The target was a flavodoxin domain-containing protein from Enterococcus, possibly a single domain of it.

Target sequence: MKKVAVVYSSKSGTTKICAEYIAAQIVGSQLINLNEVIPDISAYDAVLIGSGIRMAKMYKPVKKFLAKNSQLLNSKKMILFLSNFYPETIDKTIEKNIPENLADQLDVVECGGVAPFTKVTDYAWLKSEEIDASLAEHGLI

The binder was a helical minibinder of 68 residues.

Starting sequence: GEEALQATIAEQLAKLEAAEEEGEAGVDQFVEDLDAEFGEFEDDPDVEIIFQVMDIRYGAFMKRLKAQ

The target's site combined loops bearing Arg54, Met55, Lys57, Tyr86, Pro116 and Phe117 with helices bearing Lys60, Glu88, Thr89 and Lys92. The binder met it with helices 2 and 3 and the loop between them. All structures and binding outcomes here were computed, and none was measured. Each variant was built on the best design so far, the incumbent, and compared with it.

The first variant had glutamine in place of Met62, a helix 3 residue that rested on target Thr89. Its predicted affinity came out behind the incumbent's. Gln62 still reached the threonine, so a polar amide probably suited that contact less well than methionine's greasy chain.

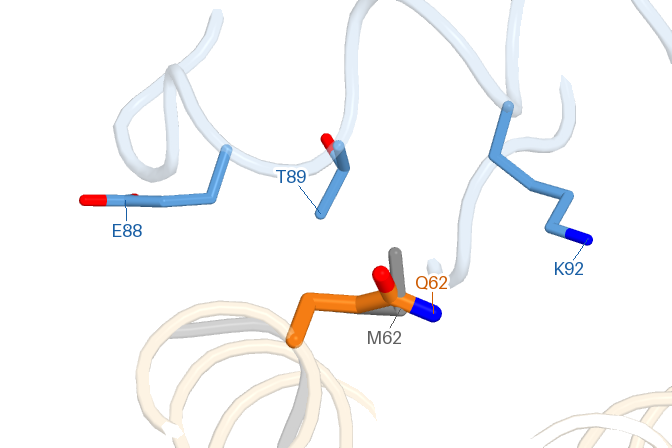
Glutamine in place of Met62 near target Glu88, Thr89 and Lys92, with the old side chain gray, the new one orange and target residues blue. Dashes in these pictures mark polar contacts in a single prediction; the discussion ignores those that don't recur across predictions.

With aspartate in place of Glu32, which had no lasting target contact from helix 2, the modelled interface bound about the same. Asp32 formed a salt bridge with target Lys96, perhaps too exposed to add much, and was not kept.

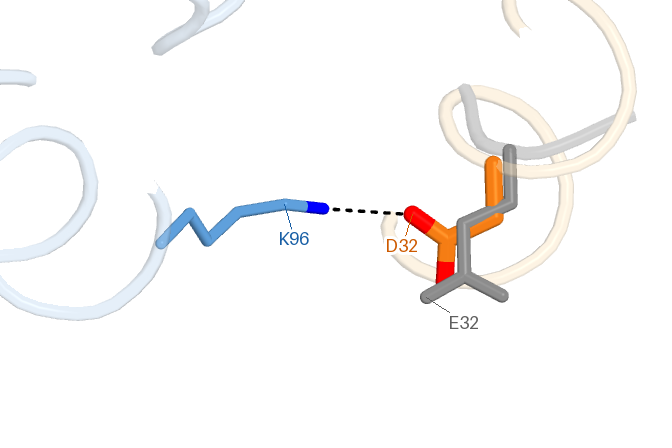
Aspartate in place of Glu32, with target Lys96.

Glutamine in place of Tyr58 removed a helix 3 ring that lay against target Met55, Ala56 and Thr89. The incumbent was predicted to remain the better binder. Gln58 reached only Met55, and nearby contacts shifted, suggesting that the broad ring had bridged the target's loop and helix.

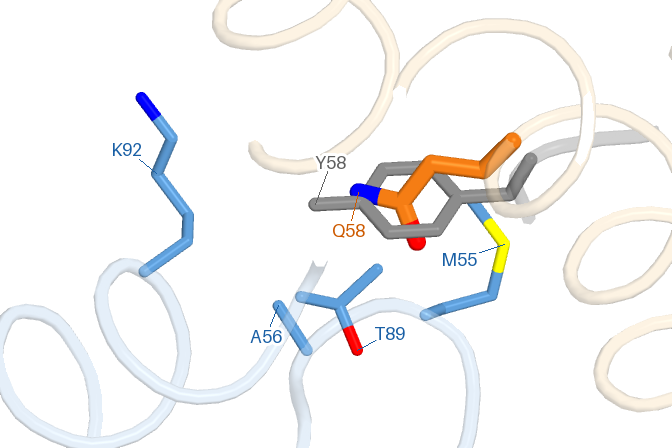
Glutamine in place of Tyr58, with target Met55, Ala56 and Thr89.

Glycine in place of Met62 removed the side chain lying on target Thr89. This binder was predicted to bind far more weakly. Gly62 only grazed target Glu88, and the lost packing, together with glycine's poor helix propensity, was the likely cause.

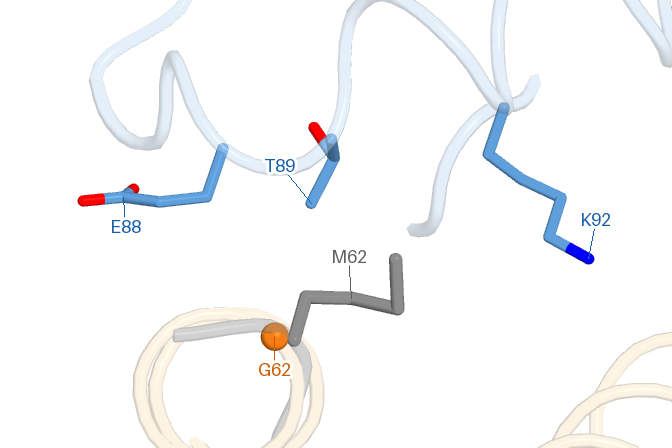
Glycine in place of Met62, with target Glu88 and Thr89.

Another variant had tryptophan in place of both Glu24 and Met54, and phenylalanine in place of Ile56. The original residues had respectively paired with target Lys92, touched target Met55, and leaned on target Pro116 and Phe117. The computed result was a large loss. The binder could not be placed reliably, so crowding by the large rings was only a guess.

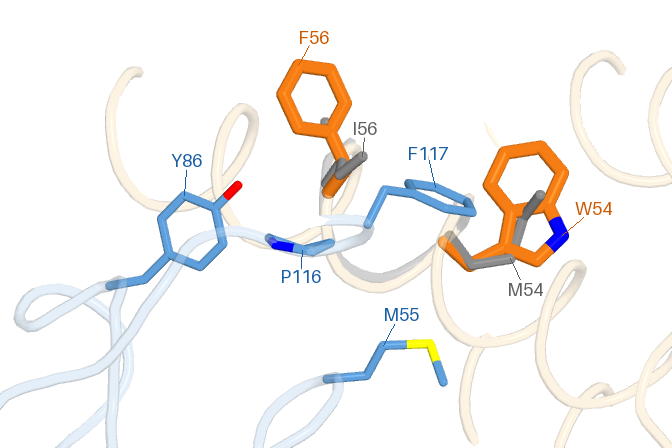
Phenylalanine in place of Ile56 and tryptophan in place of Met54, with target Met55, Pro116 and Phe117.

Aspartate in place of Gln52 changed a helix 3 residue that touched target Pro116 and Phe117 and hydrogen-bonded to the latter's backbone. The modelled complex was tighter, and this variant became the incumbent. Asp52 kept the packing but traded the hydrogen bond for a salt bridge with target Arg54, the likely source of the gain. Binder Glu48 also picked up target Lys11.

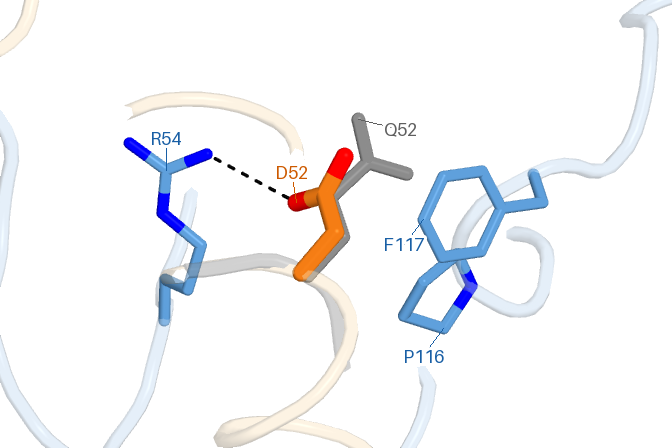
Aspartate in place of Gln52, with target Arg54, Pro116 and Phe117.

Next came leucine in place of Asp35, lysine in place of Asp52 and aspartate in place of Lys63, at positions that met target Lys57, Arg54 and Glu88 respectively. Predicted affinity came out far behind the incumbent's. Leu35 still touched Lys57, but Lys52 lost the bridge to Arg54, and Asp63 put negative charge beside Glu88. Either charge reversal could have contributed.

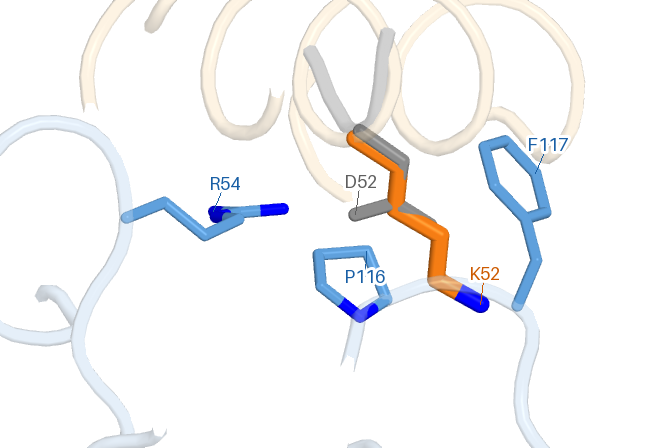
Lysine in place of Asp52, with target Arg54, Pro116 and Phe117.

Isoleucine in place of Phe51, glycine in place of Met54 and glutamine in place of Tyr58 altered helix 3 residues that all touched target Met55. The interface was predicted to bind much worse. No dependable arrangement of the complex emerged, plausibly because so much of the nonpolar surface around that methionine had gone.

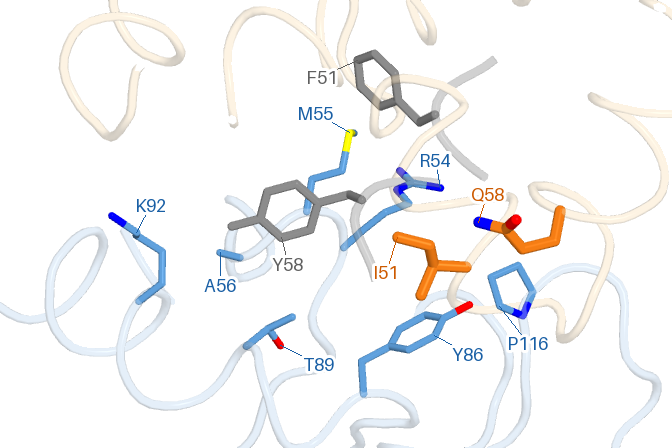
Glutamine in place of Tyr58 and isoleucine in place of Phe51, laid onto the earlier design's pose, with target Arg54, Met55 and Thr89.

Tryptophan in place of Phe51, phenylalanine in place of Met54 and leucine in place of Asp55 also changed residues around target Met55. Phe51 and Asp55 had touched target Arg54 too, and Asp55 had hydrogen-bonded to the Met55 backbone. The incumbent was predicted to be the better binder by far. All the new residues reached Met55, but their positions lost the Arg54 contacts and the hydrogen bond, which extra nonpolar bulk apparently could not replace.

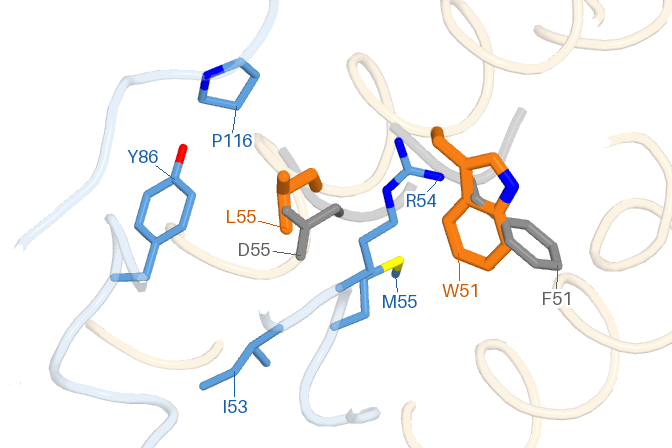
Leucine in place of Asp55 and tryptophan in place of Phe51, with target Arg54, Met55, Tyr86 and Pro116.

One variant combined leucine in place of Glu32, aspartate in place of Glu48 and asparagine in place of Asp55. Glu32 had brushed target Lys57, Glu48 had paired with target Lys11 and Arg54, and Asp55 had bonded to the target backbone. It was predicted to bind about as strongly as the incumbent, which stayed. Leu32 made no lasting contact, while Asp48 kept the salt bridges and Asn55 the hydrogen bond, probably explaining the tie.

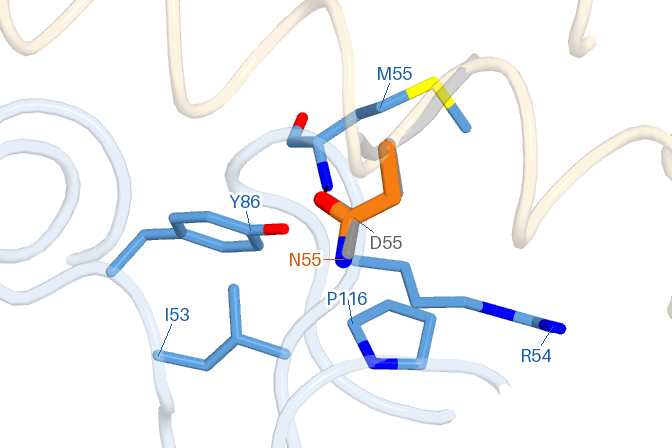
Asparagine in place of Asp55, with target Arg54, Met55 and Tyr86.

Methionine in place of Ile56, serine in place of Tyr58 and glutamine in place of Lys66 affected helix 3 contacts with target Pro116 and Phe117, Met55 and Thr89, and Glu88, respectively. The prediction was a large loss. Met56 left its nonpolar partners and Ser58 scarcely reached Met55. New hydrogen bonds involving target Tyr86 and Glu88 seemingly did not repay the lost packing.

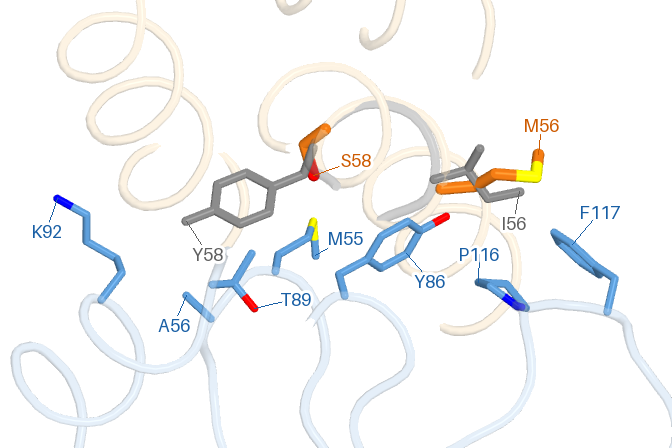
Methionine in place of Ile56 and serine in place of Tyr58, with target Met55, Thr89, Pro116 and Phe117.

When proline was introduced in place of Ala60, a helix 3 residue without a lasting target contact, the computed binding was essentially no different, and the incumbent stayed. Pro60 settled against target Tyr86, while contacts along helix 2 and the binder's loop rearranged. The gains and losses may have cancelled.

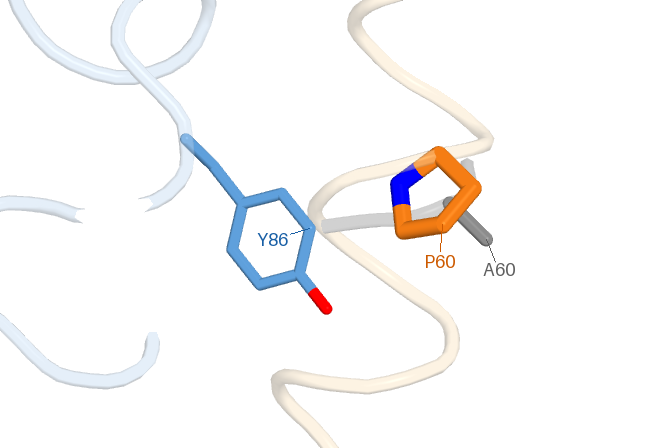
Proline in place of Ala60, with target Tyr86.

Asparagine in place of Glu40, a loop residue that skimmed target Lys60, came with alanine in place of Asp55, at target Arg54 and Met55, and glutamine in place of Lys63, at target Glu88. Predicted affinity came out about even, and nothing was kept. Asn40 made no lasting contact, Gln63 still touched Glu88, and Ala55 met only Arg54. The backbone hydrogen bond therefore seemed dispensable in this combination.

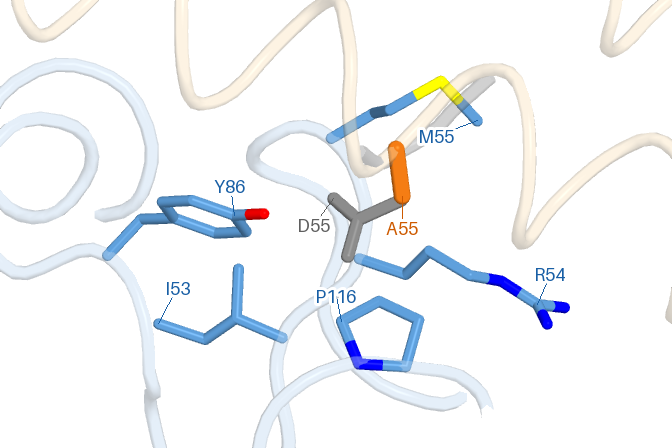
Alanine in place of Asp55, with target Arg54 and Met55.

Lysine in place of Glu24 and glycine in place of Glu48 removed acids paired with target Lys92, and with target Lys11 and Arg54. They came with methionine in place of Ile56, beside target Pro116 and Phe117. The modelled interface bound worse. Met56 kept its partners, but Lys24 lost contact and Gly48 hardly reached Arg54, making the missing salt bridges a plausible cause.

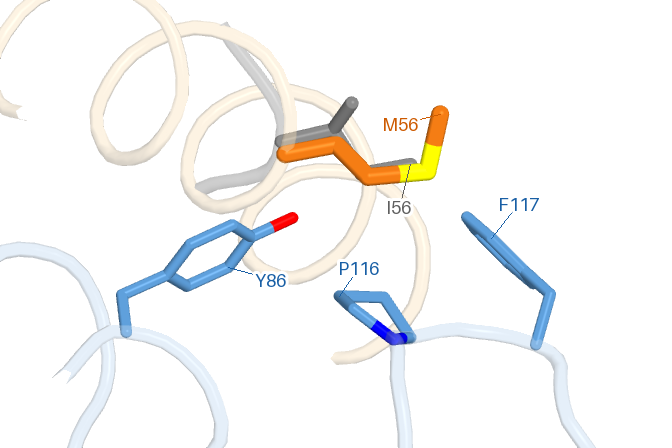
Methionine in place of Ile56, with target Pro116 and Phe117.

Serine in place of Asp55 shortened the side chain that met target Arg54 and Met55. The incumbent was expected to remain the better binder. Ser55 touched only Arg54, but so had alanine in a variant that tied, so contacts alone did not explain the result. Serine's weaker helix preference may have mattered.

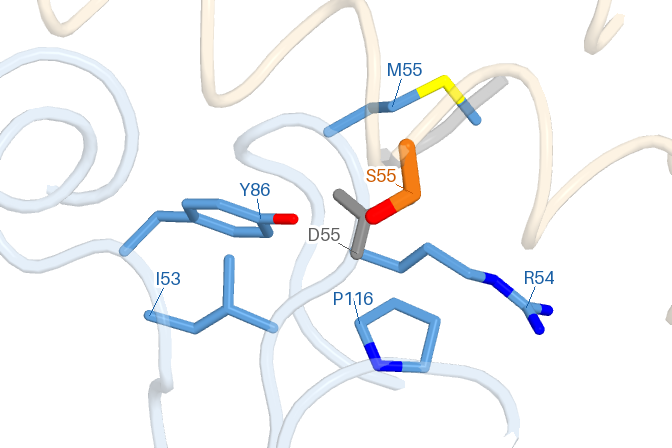
Serine in place of Asp55, with target Arg54 and Met55.

Arginine in place of Glu48, the partner of target Lys11 and Arg54, was combined with methionine in place of Ile56, at target Pro116 and Phe117, and asparagine in place of Lys66, at target Glu88. This binder was predicted to bind far more weakly. Met56 held its contacts and Asn66 bonded to the Glu88 backbone. Arg48 lost the salt bridges and brought positive charge to a basic patch, a likely but unisolated penalty.

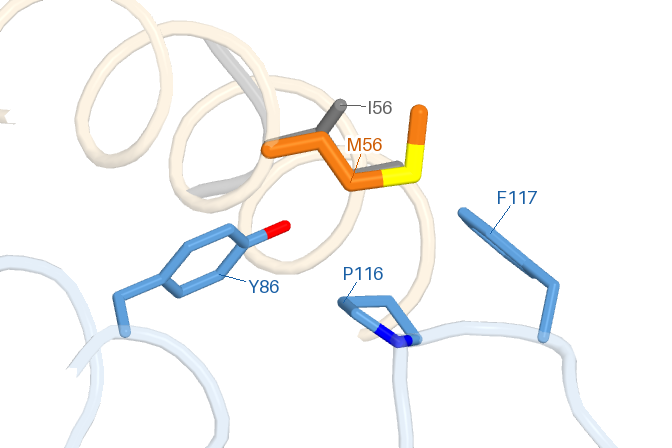
Methionine in place of Ile56, with target Tyr86, Pro116 and Phe117.

Glutamate in place of both Ile49 and Asp55 came with isoleucine in place of Met62. The old residues had touched target Phe117, Arg54 and Met55, and Thr89, respectively. The computed outcome was a loss. Glu55 kept the backbone hydrogen bond and extended to target Tyr86 and Pro116. Any benefit may have been outweighed by the charge of Glu49 against Phe117, or by the branched Ile62 beside target Glu88 and Thr89.

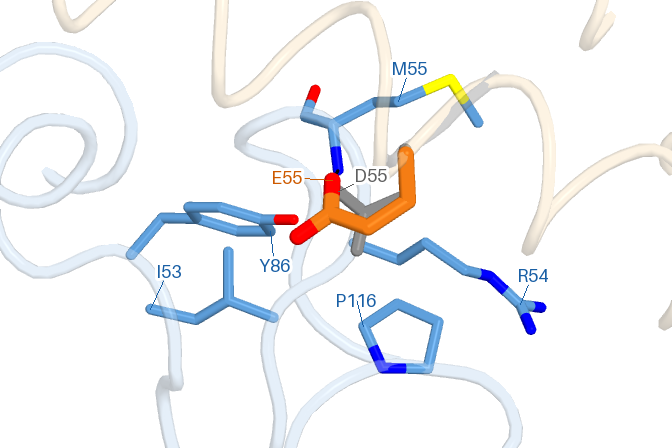
Glutamate in place of Asp55, with target Arg54, Met55, Tyr86 and Pro116.

Glutamate in place of both Gln12, in helix 1, and Asp55 was tried with proline in place of Ala60. Of the old residues, only Asp55 had steadily touched the target, at Arg54 and Met55. The predicted complex was tighter, and this variant became the incumbent. Glu12 made no lasting contact, Pro60 met target Tyr86, and Glu55 spanned target Arg54, Tyr86 and Pro116 while bonding to the Met55 backbone. This wider coverage probably helped, even though binder Glu48 lost its bridge to Arg54.

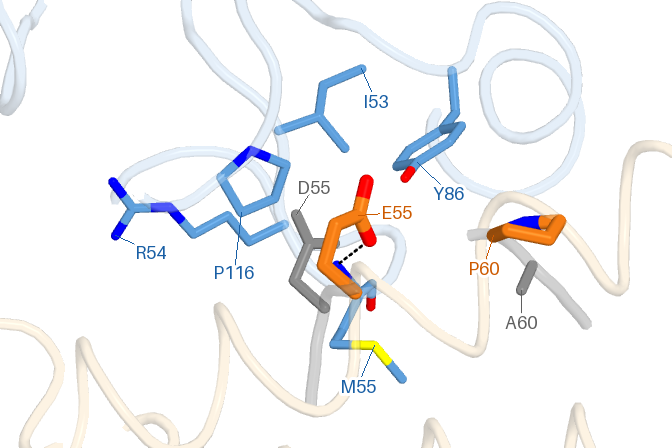
Glutamate in place of Asp55 and proline in place of Ala60, with target Arg54, Met55, Tyr86 and Pro116.

Aspartate in place of Glu55 shortened the acid spanning target Arg54, Tyr86 and Pro116. Its predicted affinity came out far behind the incumbent's. Asp55 kept the backbone hydrogen bond but no longer reached Pro116, and binder Glu42 lost target Lys57 and Tyr59. Glutamate's extra length thus appeared important alongside Glu12 and Pro60, though the contacts did not fully explain so large a drop.

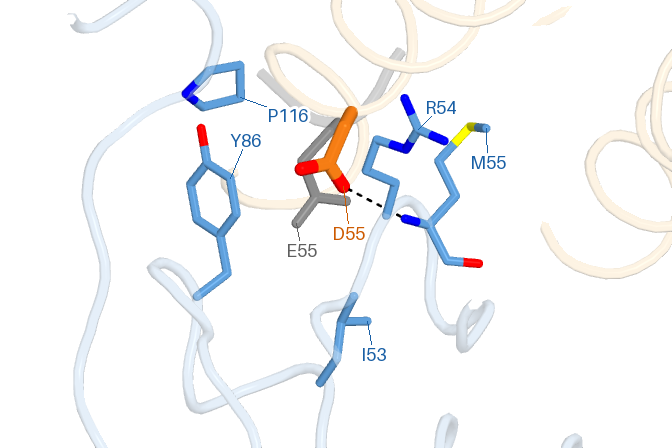
Aspartate in place of Glu55, with target Arg54, Met55, Tyr86 and Pro116.

The best design overall carried glutamate in place of Gln12, aspartate in place of Gln52, glutamate in place of Asp55 and proline in place of Ala60. It was predicted to bind better than the start, with a confidently modelled interface.

Final sequence: GEEALQATIAEELAKLEAAEEEGEAGVDQFVEDLDAEFGEFEDDPDVEIIFDVMEIRYGPFMKRLKAQ

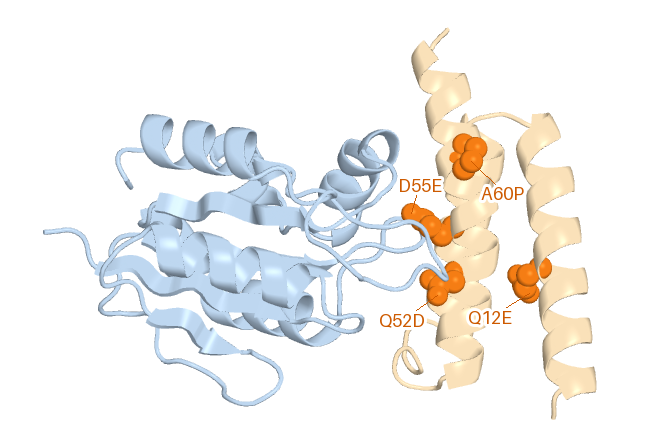
The final complex, with the target pale blue, the binder pale orange and side chains that differ from the start as orange spheres.

The predictions favored a binder whose helix 3 carried the interface, with nonpolar packing flanked by acids. Binder Phe51, Met54 and Tyr58 surrounded target Met55, Ile49 and Ile56 covered target Phe117, and Met62 lay on target Thr89. Single substitutions supported the aromatic ring at 58 and the long nonpolar chain at 62, while the other positions were changed only in groups. Among the acids, the clearest preferences were aspartate at 52, paired with target Arg54, and glutamate at 55, at least alongside Glu12 and Pro60. Acids in helix 2 and the loop complemented the target's lysines, though an added salt bridge did not always help.

The predictions argued against glutamine at binder position 58, glutamine or glycine at 62, and serine at 55. Less directly, they disfavored several large rings added at once, positive charge facing target Arg54 or Lys92, and negative charge facing target Glu88 or Phe117.